Editing a nanobody against a DNA ligase

The target was DNA ligase (ATP) from an uncultured Sphingosinicella species.

Target sequence: MISLNRTGCNRWVVLTRRYALKFPRPTSWRDFLVGLRNNLNEARDGNLSGRCPVIAKAPLGFAIVMPRARILTEIEFAGFDYHGFCREHKVQAEPKPDSFGVVAGRVVAVDYGW

Starting nanobody, numbered sequentially along the chain: QVQLVESGGGSVQAGGSLRLSCAASGVTGIFDEEGWFRQAPGKQREFVAAIVHDLPSIYYADSVKGRFTITRDNAKNTMYLQMDSLKPEDTAVYYCNAVEYIDDYYYDDYWGQGTQVTVSS

Predicted structure:
């Protein structure tokens, strides 16, 4: 299944069965530049602990690829030690279920380049 | 089509008890997660209790631990929340929630319409 998620402020996300592809949002030059920055930050930090890895990237932040994560459910997030996780891995993420997902049986942050 | 229907809400004096039910229809298997959330007027929805079947665990919010008990009747495909020693701060609309995993990447997330619980002083 392929879908386009346009709900992010600065990036469009194309979701395939196995991958999430992130592109700077083309709606204004400011949104585009912030989207480039967010992609560059995630590509820089994508191998650090607690993060969904960046497995492919285009130059200058025009695109990044992550493995598809299963976003946490509301029940999972209610039992999730958000503050402990972010402190342990030194990661910046919003306290929402859709900021975290499961990849290969482990919880990771999926939006950490802002 | 999966539907969740809450029942059992109402008004009760502080210290009283209520039992909420969440009946599921249209499901072909057992949910992977199920639980209760509540929302008081002007507040964010908050977690109350859950059963997670894969890590057979029952979880309670600190504010209800020891007073509320979540259970499930698999034959009736119905989840219950027994609420004892009710306090005015338990006043809220209570929603049941259920999750059915589809595969490693997707799940279906179902919510009931809510049932009002009012606890008067």
């Amino acid at each position: 299944m392929i879908s386009l998620n346009r709900t992010g402020c600065n990036r469009w996300v194309v979701l395939t069965r196995r991958y999430a592809l992130k592109f700077p949002r083309p709606t204004s030059w400011r949104d585009f530049l912030v989207g480039l920055r967010n992609n560059l930050n995630e590509a820089r930090d994508g191998n650090l602990s607690g993060r969904c890895p960046v497995i492919a990237k285009a130059p200058l932040g025009f695109a990044i690829v992550m493995p598809r994560a299963r976003i946490l459910t509301e029940i999972e997030f209610a039992g999730f030690d958000y503050h402990g996780f972010c402190r342990e891995h030194k990661v910046q993420a919003e306290p929402k279920p859709d900021s975290f997902g499961v990849v290969a049986g482990r919880v990771v942050a999926v939006d950490y380049g802002w | 089509q999966v539907q969740l229907v809450e029942s059992g809400g109402g008004s009760v004096q502080a210290g009283g008890s209520l039992r909420l039910s969440c009946a599921a229809s249209g499901v072909t298997g057992i949910f992977d997660e199920e639980g209760w959330f509540r929302q008081a007027p002007g507040k964010q929805r908050e977690f109350v209790a859950a059963i997670v079947h894969d890590l057979p665990s029952i979880y309670y919010a600190d504010s209800v631990k020891g007073r509320f008990t979540i259970t499930r009747d698999n034959a009736k495909n119905t989840m219950y929340l027994q609420m004892d020693s009710l306090k005015p701060e338990d006043t809220a609309v209570y929603y049941c929630n259920a999750v059915e995993y589809i595969d490693d990447y997707y799940y279906d997330d179902y919510w009931g319409q809510g049932t009002q619980v009012t606890v008067s002083s």

All structures and changes in binding described here were computed, not measured.

1. Introducing P56G into the nanobody was predicted to leave binding about the same. Position 56 lay in CDR2, and neither proline nor glycine made a lasting contact with the target. Glycine loosens a backbone that proline restrains, but that freedom apparently mattered little here. The starting design remained the parent, the best design so far and the basis for the next candidate.

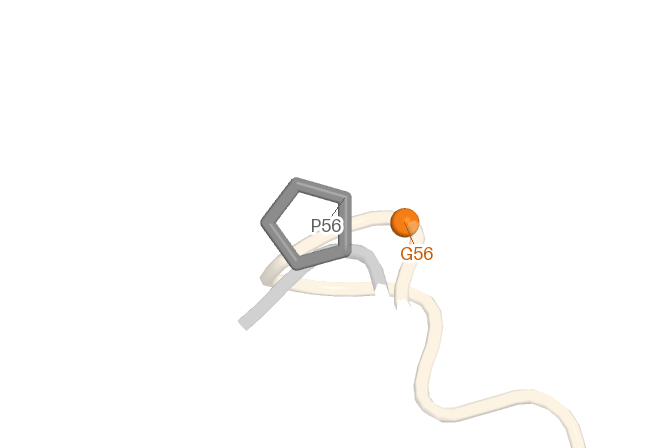
P56G, with no target residue near enough to draw; close-ups show the old side chain in gray, the new one in orange and target residues in blue. In every panel, a dashed line is a polar contact in that particular model; only those that persist from model to model count as bonds in the text.

2. For Y105D/Y107M, the predicted consequence for complex formation was a large loss. In the parent's CDR3, Y105 rested against target R17 and R68, while Y107 lay along target R70, L72 and T73 and hydrogen-bonded to the backbone of L72. The candidate could not be placed reliably on the target. Removing both rings probably cost broad contact surfaces, although either edit could have been responsible. The parent was kept.

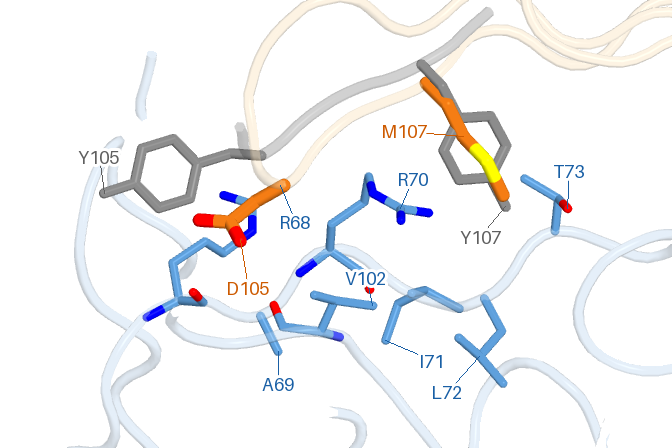
Y105D/Y107M overlaid on the parent's pose, with target R68 through T73 and V102.

3. In terms of predicted binding, A50D was a long step backward from the parent. The small methyl group of A50, in CDR2, had sat against target I75, and with aspartate no convincing complex emerged. A carboxylate pressed against a hydrocarbon side chain gives up water without gaining a polar partner, which plausibly explained the loss. Alanine stayed.

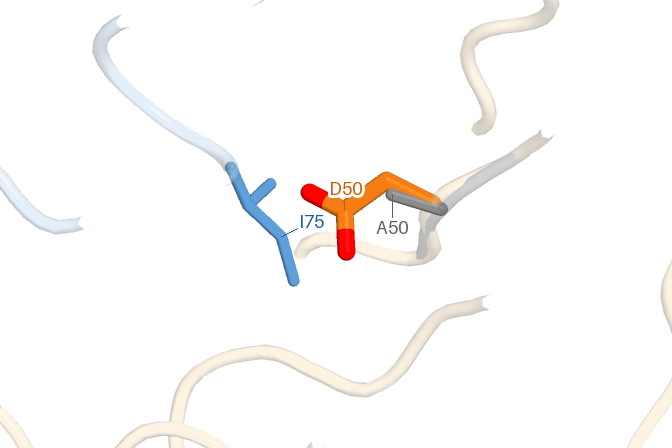
A50D overlaid on the parent's pose, beside target I75.

4. A50D/Y105L seemed to hurt modelled binding badly. It again put a charge where the binder met target I75, and it replaced the ring touching target R17 and R68 with a branched aliphatic group. The binding geometry was left uncertain. Because A50D had done comparable damage alone, this candidate said little about leucine at 105, beyond its failure to compensate. Neither edit was kept.

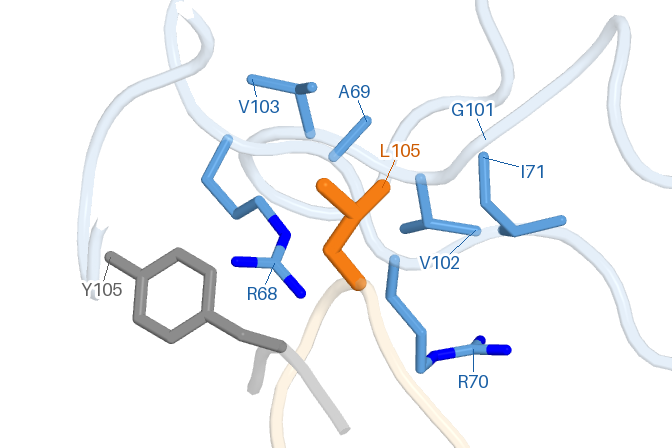
Y105L from A50D/Y105L, overlaid on the parent's pose near target R68 through I71 and G101 through V103.

5. With Y101S in the binder, binding was predicted to weaken sharply. Y101, in CDR3, had leaned on target R70 and formed a hydrogen bond with target E76, whereas the serine candidate had no dependable pose. Serine retains a hydroxyl but lacks both the reach and the flat face of tyrosine. Losing the ring, the hydrogen bond or both could have accounted for the result, and the parent stood.

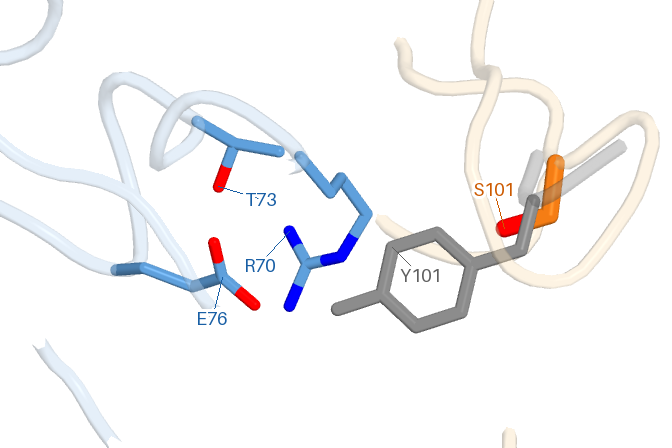
Y101S with target R70, T73 and E76.

6. The computed effect of E33R/Y105F on complex formation was a heavy loss. E33, in CDR1, had touched and hydrogen-bonded to target T73, while lying close to the like charge of target E76. Arginine might have been expected to relieve that repulsion, yet no trustworthy complex was found. Its length may have been hard to accommodate, but Y105F also removed a hydroxyl from the ring beside target R17 and R68, so the cause was unresolved. Both edits were dropped.

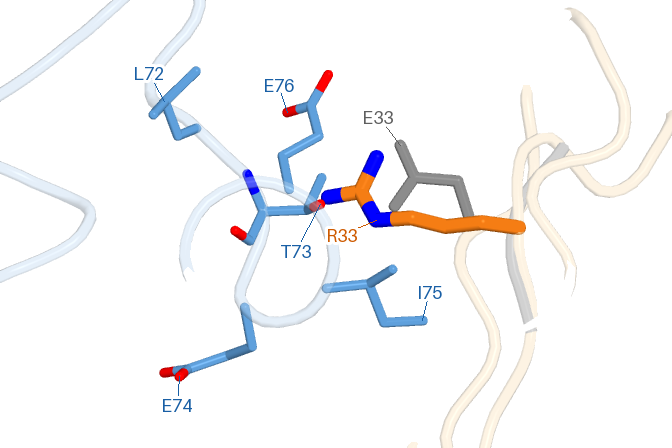
E33R from E33R/Y105F, overlaid on the parent's pose beside target L72 through E76.

7. For predicted binding, Y101F was an improvement over the parent. Phenylalanine gave up the hydrogen bond to target E76, kept the contact with R70 and gained one with T73. Elsewhere, binder E33 came to rest against target I75. Read alongside Y101S, this suggested that the ring was the valuable part of residue 101 and that its hydroxyl was dispensable. A drawn hydrogen bond need not be a net benefit, since both partners must shed water to form it. The Y101F candidate became the parent.

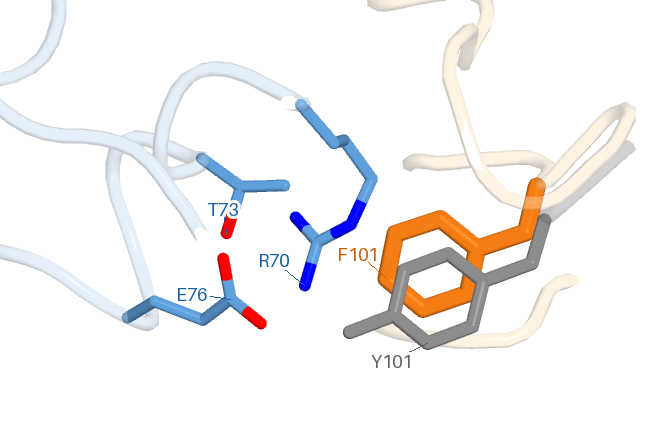
Y101F with target R70, T73 and E76.

8. N97R/Y105V appeared, in the prediction, to be very harmful to binding. N97, at the base of CDR3, had only grazed target I75, and Y105 had lain against target R68. The candidate settled into no clear pose. A long, charged arginine may have been unwelcome beside the nonpolar I75, or valine may have been too short to replace the ring. The pairing could not separate these possibilities, and the parent was unchanged.

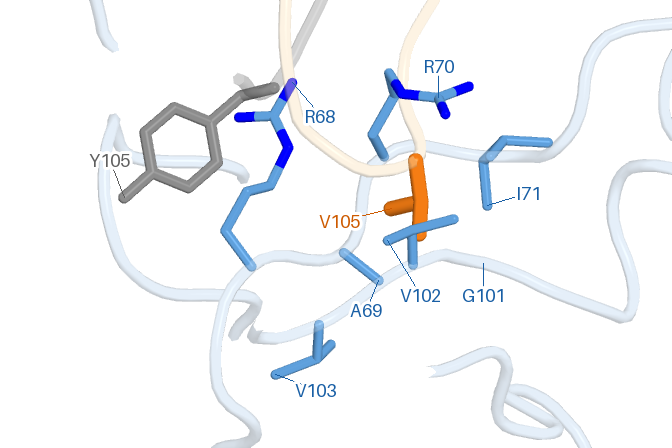
Y105V from N97R/Y105V, overlaid on the parent's pose near target R68 through I71 and G101 through V103.

9. When E33Q/Y106T was introduced, binding was predicted to improve. Glutamine preserved the shape of binder E33 without its charge, and its amide could donate hydrogen bonds. Q33 still touched and bonded to target T73, and now did the same with E76, though the contact with I75 went. In CDR3, Y106 had rested on and hydrogen-bonded to target R68, whereas T106 only brushed R68 and R70. Binder F101 also lost its contact with target T73. Turning a repulsion into a hydrogen bond was the likeliest source of the gain, but neither edit was tested alone. Both were carried into the new parent.

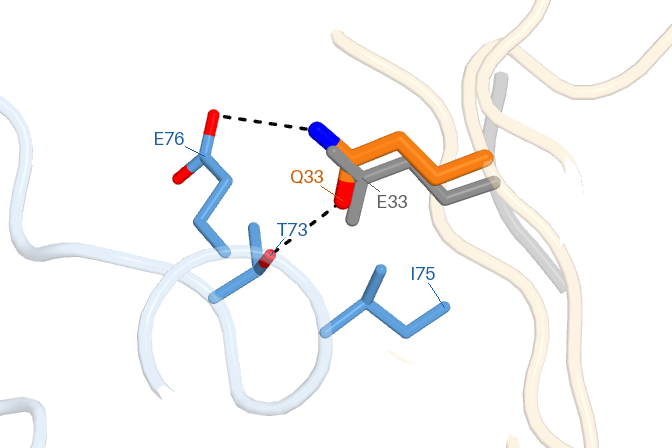
E33Q from E33Q/Y106T, with target T73, I75 and E76.

10. For complex formation, Q33I brought a predicted loss. Isoleucine lay against target I75 and E76, but the hydrogen bonds that glutamine had made to T73 and E76 disappeared. This single edit suggested that being uncharged was not enough at position 33: nonpolar contact with I75 did not repay the loss of polar partners for a hydroxyl and a carboxylate. Glutamine was retained.

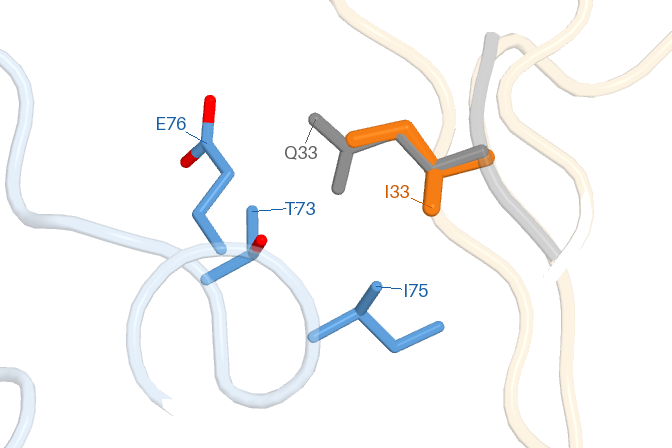
Q33I with target T73, I75 and E76.

11. In terms of computed binding, P56G/D104E was neither a gain nor a loss relative to the parent. Residue 56 again stayed clear of the target. In CDR3, glutamate at 104 skimmed target R70 just as aspartate had. Lengthening the acidic side chain produced no salt bridge with that arginine, consistent with a position at the edge of the interface. The edits were not adopted.

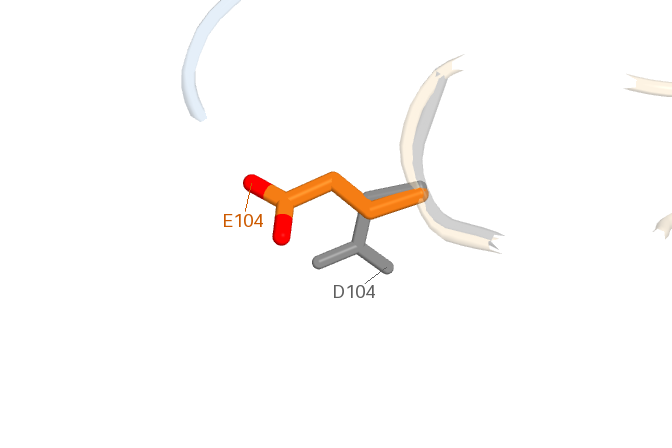
D104E from P56G/D104E, with no target residue close enough to be drawn.

12. G35D/Y105R seemed to damage predicted binding severely. G35, at the end of CDR1, had been in slight contact with target I75, while Y105 had rested on target R68. No credible pose was obtained. Aspartate added bulk and charge near a hydrophobic residue, and arginine brought a positive charge to an arginine-rich patch. Either could have disrupted the fit, and the parent was kept.

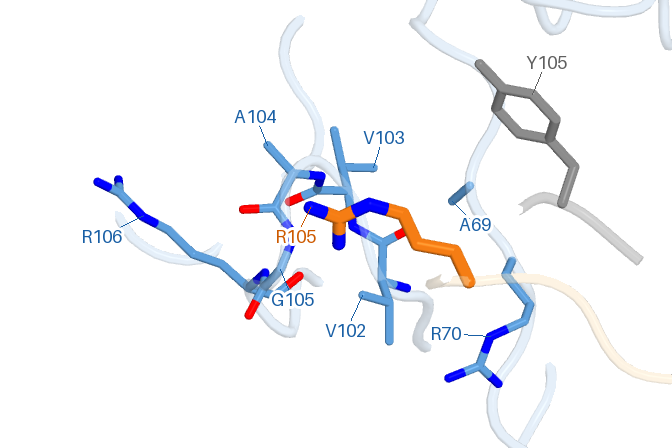
Y105R from G35D/Y105R, overlaid on the parent's pose near target A69, R70 and V102 through R106.

13. With V52L/I102V introduced, binding was expected to stay about the same. In CDR2, the longer leucine turned a glancing contact with target I75 into a firm one. Binder Y59 also gained a hydrogen bond to the backbone of I75 and a contact with target G79. Binder residue 102, in CDR3, had no consistent contact before or after. The added contacts did not explain the flat outcome, a reminder that a busier interface is not necessarily a better one. The parent remained.

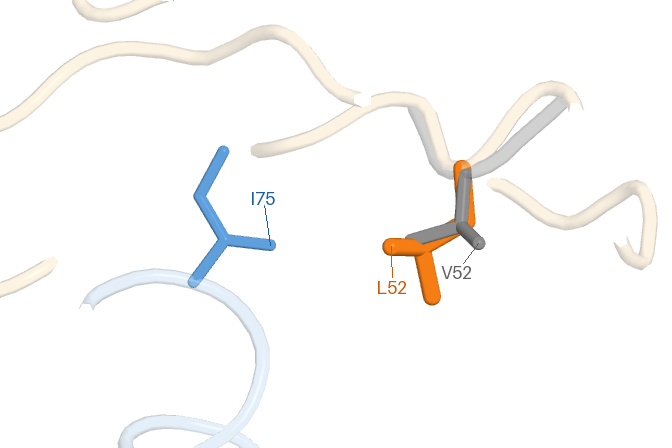
V52L from V52L/I102V, beside target I75.

14. The modelled consequence of G35Y for the complex was a large loss. Glycine, with no side chain, had just reached target I75, and the tyrosine candidate could not be positioned with confidence. Since this edit came alone, it showed that position 35 was sensitive despite its slight contact. The glycine probably left room for the target's helix, room that a ring, or even the earlier aspartate, would have filled. G35 stayed.

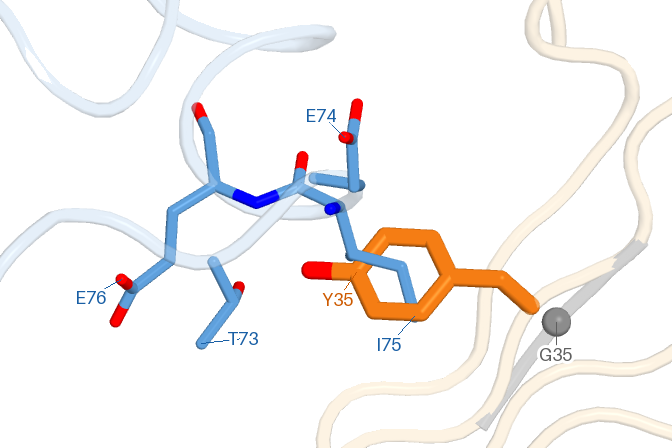
G35Y overlaid on the parent's pose, with target T73 through E76.

15. Judged by predicted binding, Q33H/D104W fell far behind the parent. Histidine replaced the flexible amide that had bonded to target T73 and E76, and tryptophan replaced a small acid at the fringe of target R70. The resulting complex was too uncertain to interpret. A rigid imidazole may have missed glutamine's hydrogen-bond geometry, or the bulky indole may have disturbed CDR3. Neither edit was carried forward.

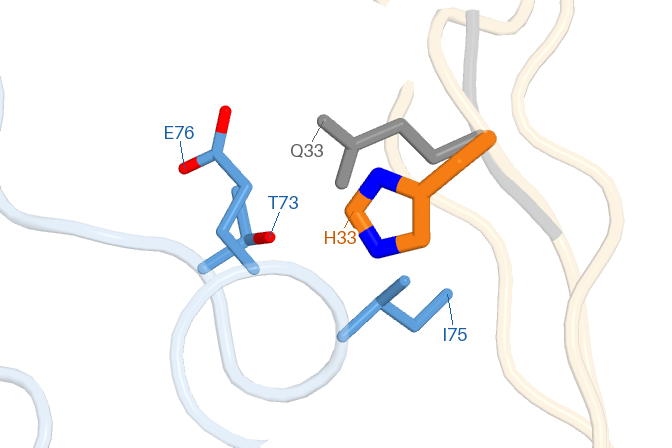
Q33H from Q33H/D104W, overlaid on the parent's pose with target T73, I75 and E76.

16. G35P/Y105F looked strongly detrimental to computed binding, and it yielded no reliable pose. Proline filled some of the space beside target I75 and constrained the backbone where glycine had allowed the most freedom. Phenylalanine, by contrast, preserved the ring that had met target R68. Given the result for G35Y, proline was the likelier cause, though this pair did not prove it. The parent was retained.

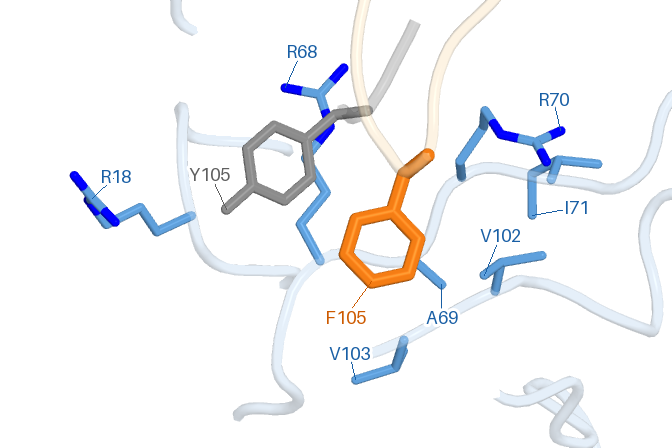
Y105F from G35P/Y105F, overlaid on the parent's pose near target R18, R68 through I71, V102 and V103.

17. Putting Y105F/T106V into the binder was predicted to make little difference to binding. F105 rested on target R68 as tyrosine had. V106, similar in shape to threonine, still brushed R68 but no longer reached R70. Neither hydroxyl appeared important. This tolerance also pointed to E33R and G35P as the more probable causes of the earlier losses involving Y105F. The parent did not change.

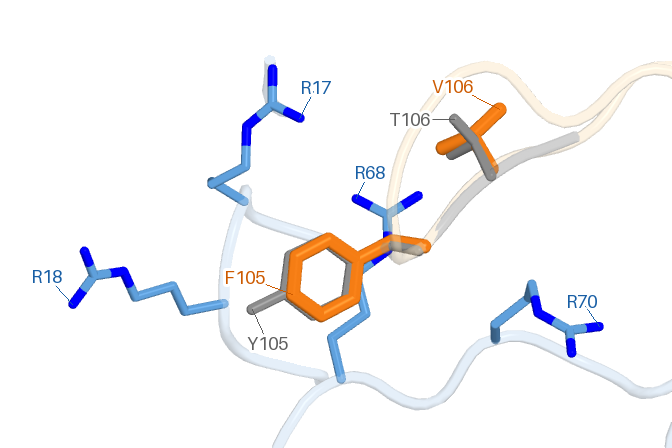
Y105F/T106V with target R17, R18, R68 and R70.

18. For Y105Q/Y107T, the predicted effect on complex formation was a steep loss. Q105 kept the contact with target R68 and added a hydrogen bond to the backbone of target R17. T107 still touched target R70, but lost the tyrosine's contacts with L72 and T73 and its hydrogen bonds to the backbone of I71 and L72. The vanished contacts implicated position 107, although it was never edited alone. The parent was kept.

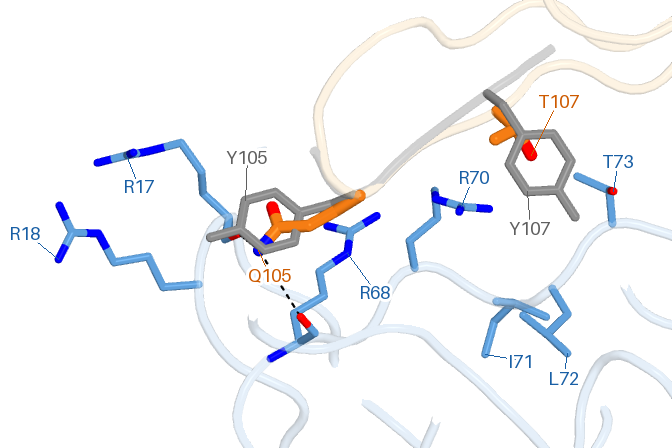
Y105Q/Y107T with target R17, R18, R68 and R70 through T73.

The best design overall was the parent established by candidate 9, carrying E33Q/Y101F/Y106T. It was predicted to bind far better than the starting nanobody, with moderate confidence in the modelled interface.

Final sequence: QVQLVESGGGSVQAGGSLRLSCAASGVTGIFDQEGWFRQAPGKQREFVAAIVHDLPSIYYADSVKGRFTITRDNAKNTMYLQMDSLKPEDTAVYYCNAVEFIDDYTYDDYWGQGTQVTVSS

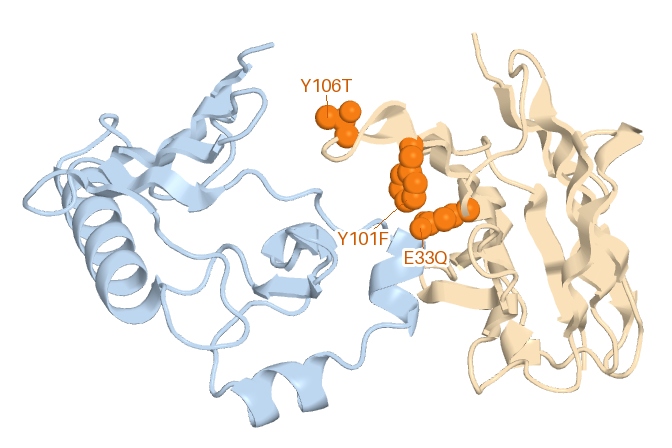
The whole final complex, with the target in pale blue, the binder in pale orange and side chains that differ from the start as orange spheres.

The predictions favored a binder that covered the target's loop from R68 to T73 with aromatic CDR3 side chains. Binder F101 lay on target R70, where phenylalanine did better than tyrosine and serine far worse. Binder Y107 spanned target R70, L72 and T73 and bonded to the loop's backbone, and both candidates that replaced it fared badly. At binder position 105, tyrosine or phenylalanine suited target R68, while other residues appeared only in losing pairs and could not be judged separately. Position 106 did not appear to need a ring.

Along the adjoining helix, the predictions favored a neutral hydrogen-bonding side chain at binder position 33, with glutamine serving both target T73 and E76. Around target I75 they favored keeping the binder's small, uncharged G35 and A50. The rest of the interface was never edited: framework R45 formed a salt bridge with target E74, F37 met E74 and I75, W111 met E74, F47 met A78, and CDR3 V99 met T73.

The changes to avoid, by these predictions, were bulk at binder position 35, an acid at 50, a purely nonpolar residue at 33, and loss of the ring at 101 or, probably, 107. Conservative edits at binder positions 52, 56, 102 and 104, including the loosening of the backbone at 56, offered no predicted gain.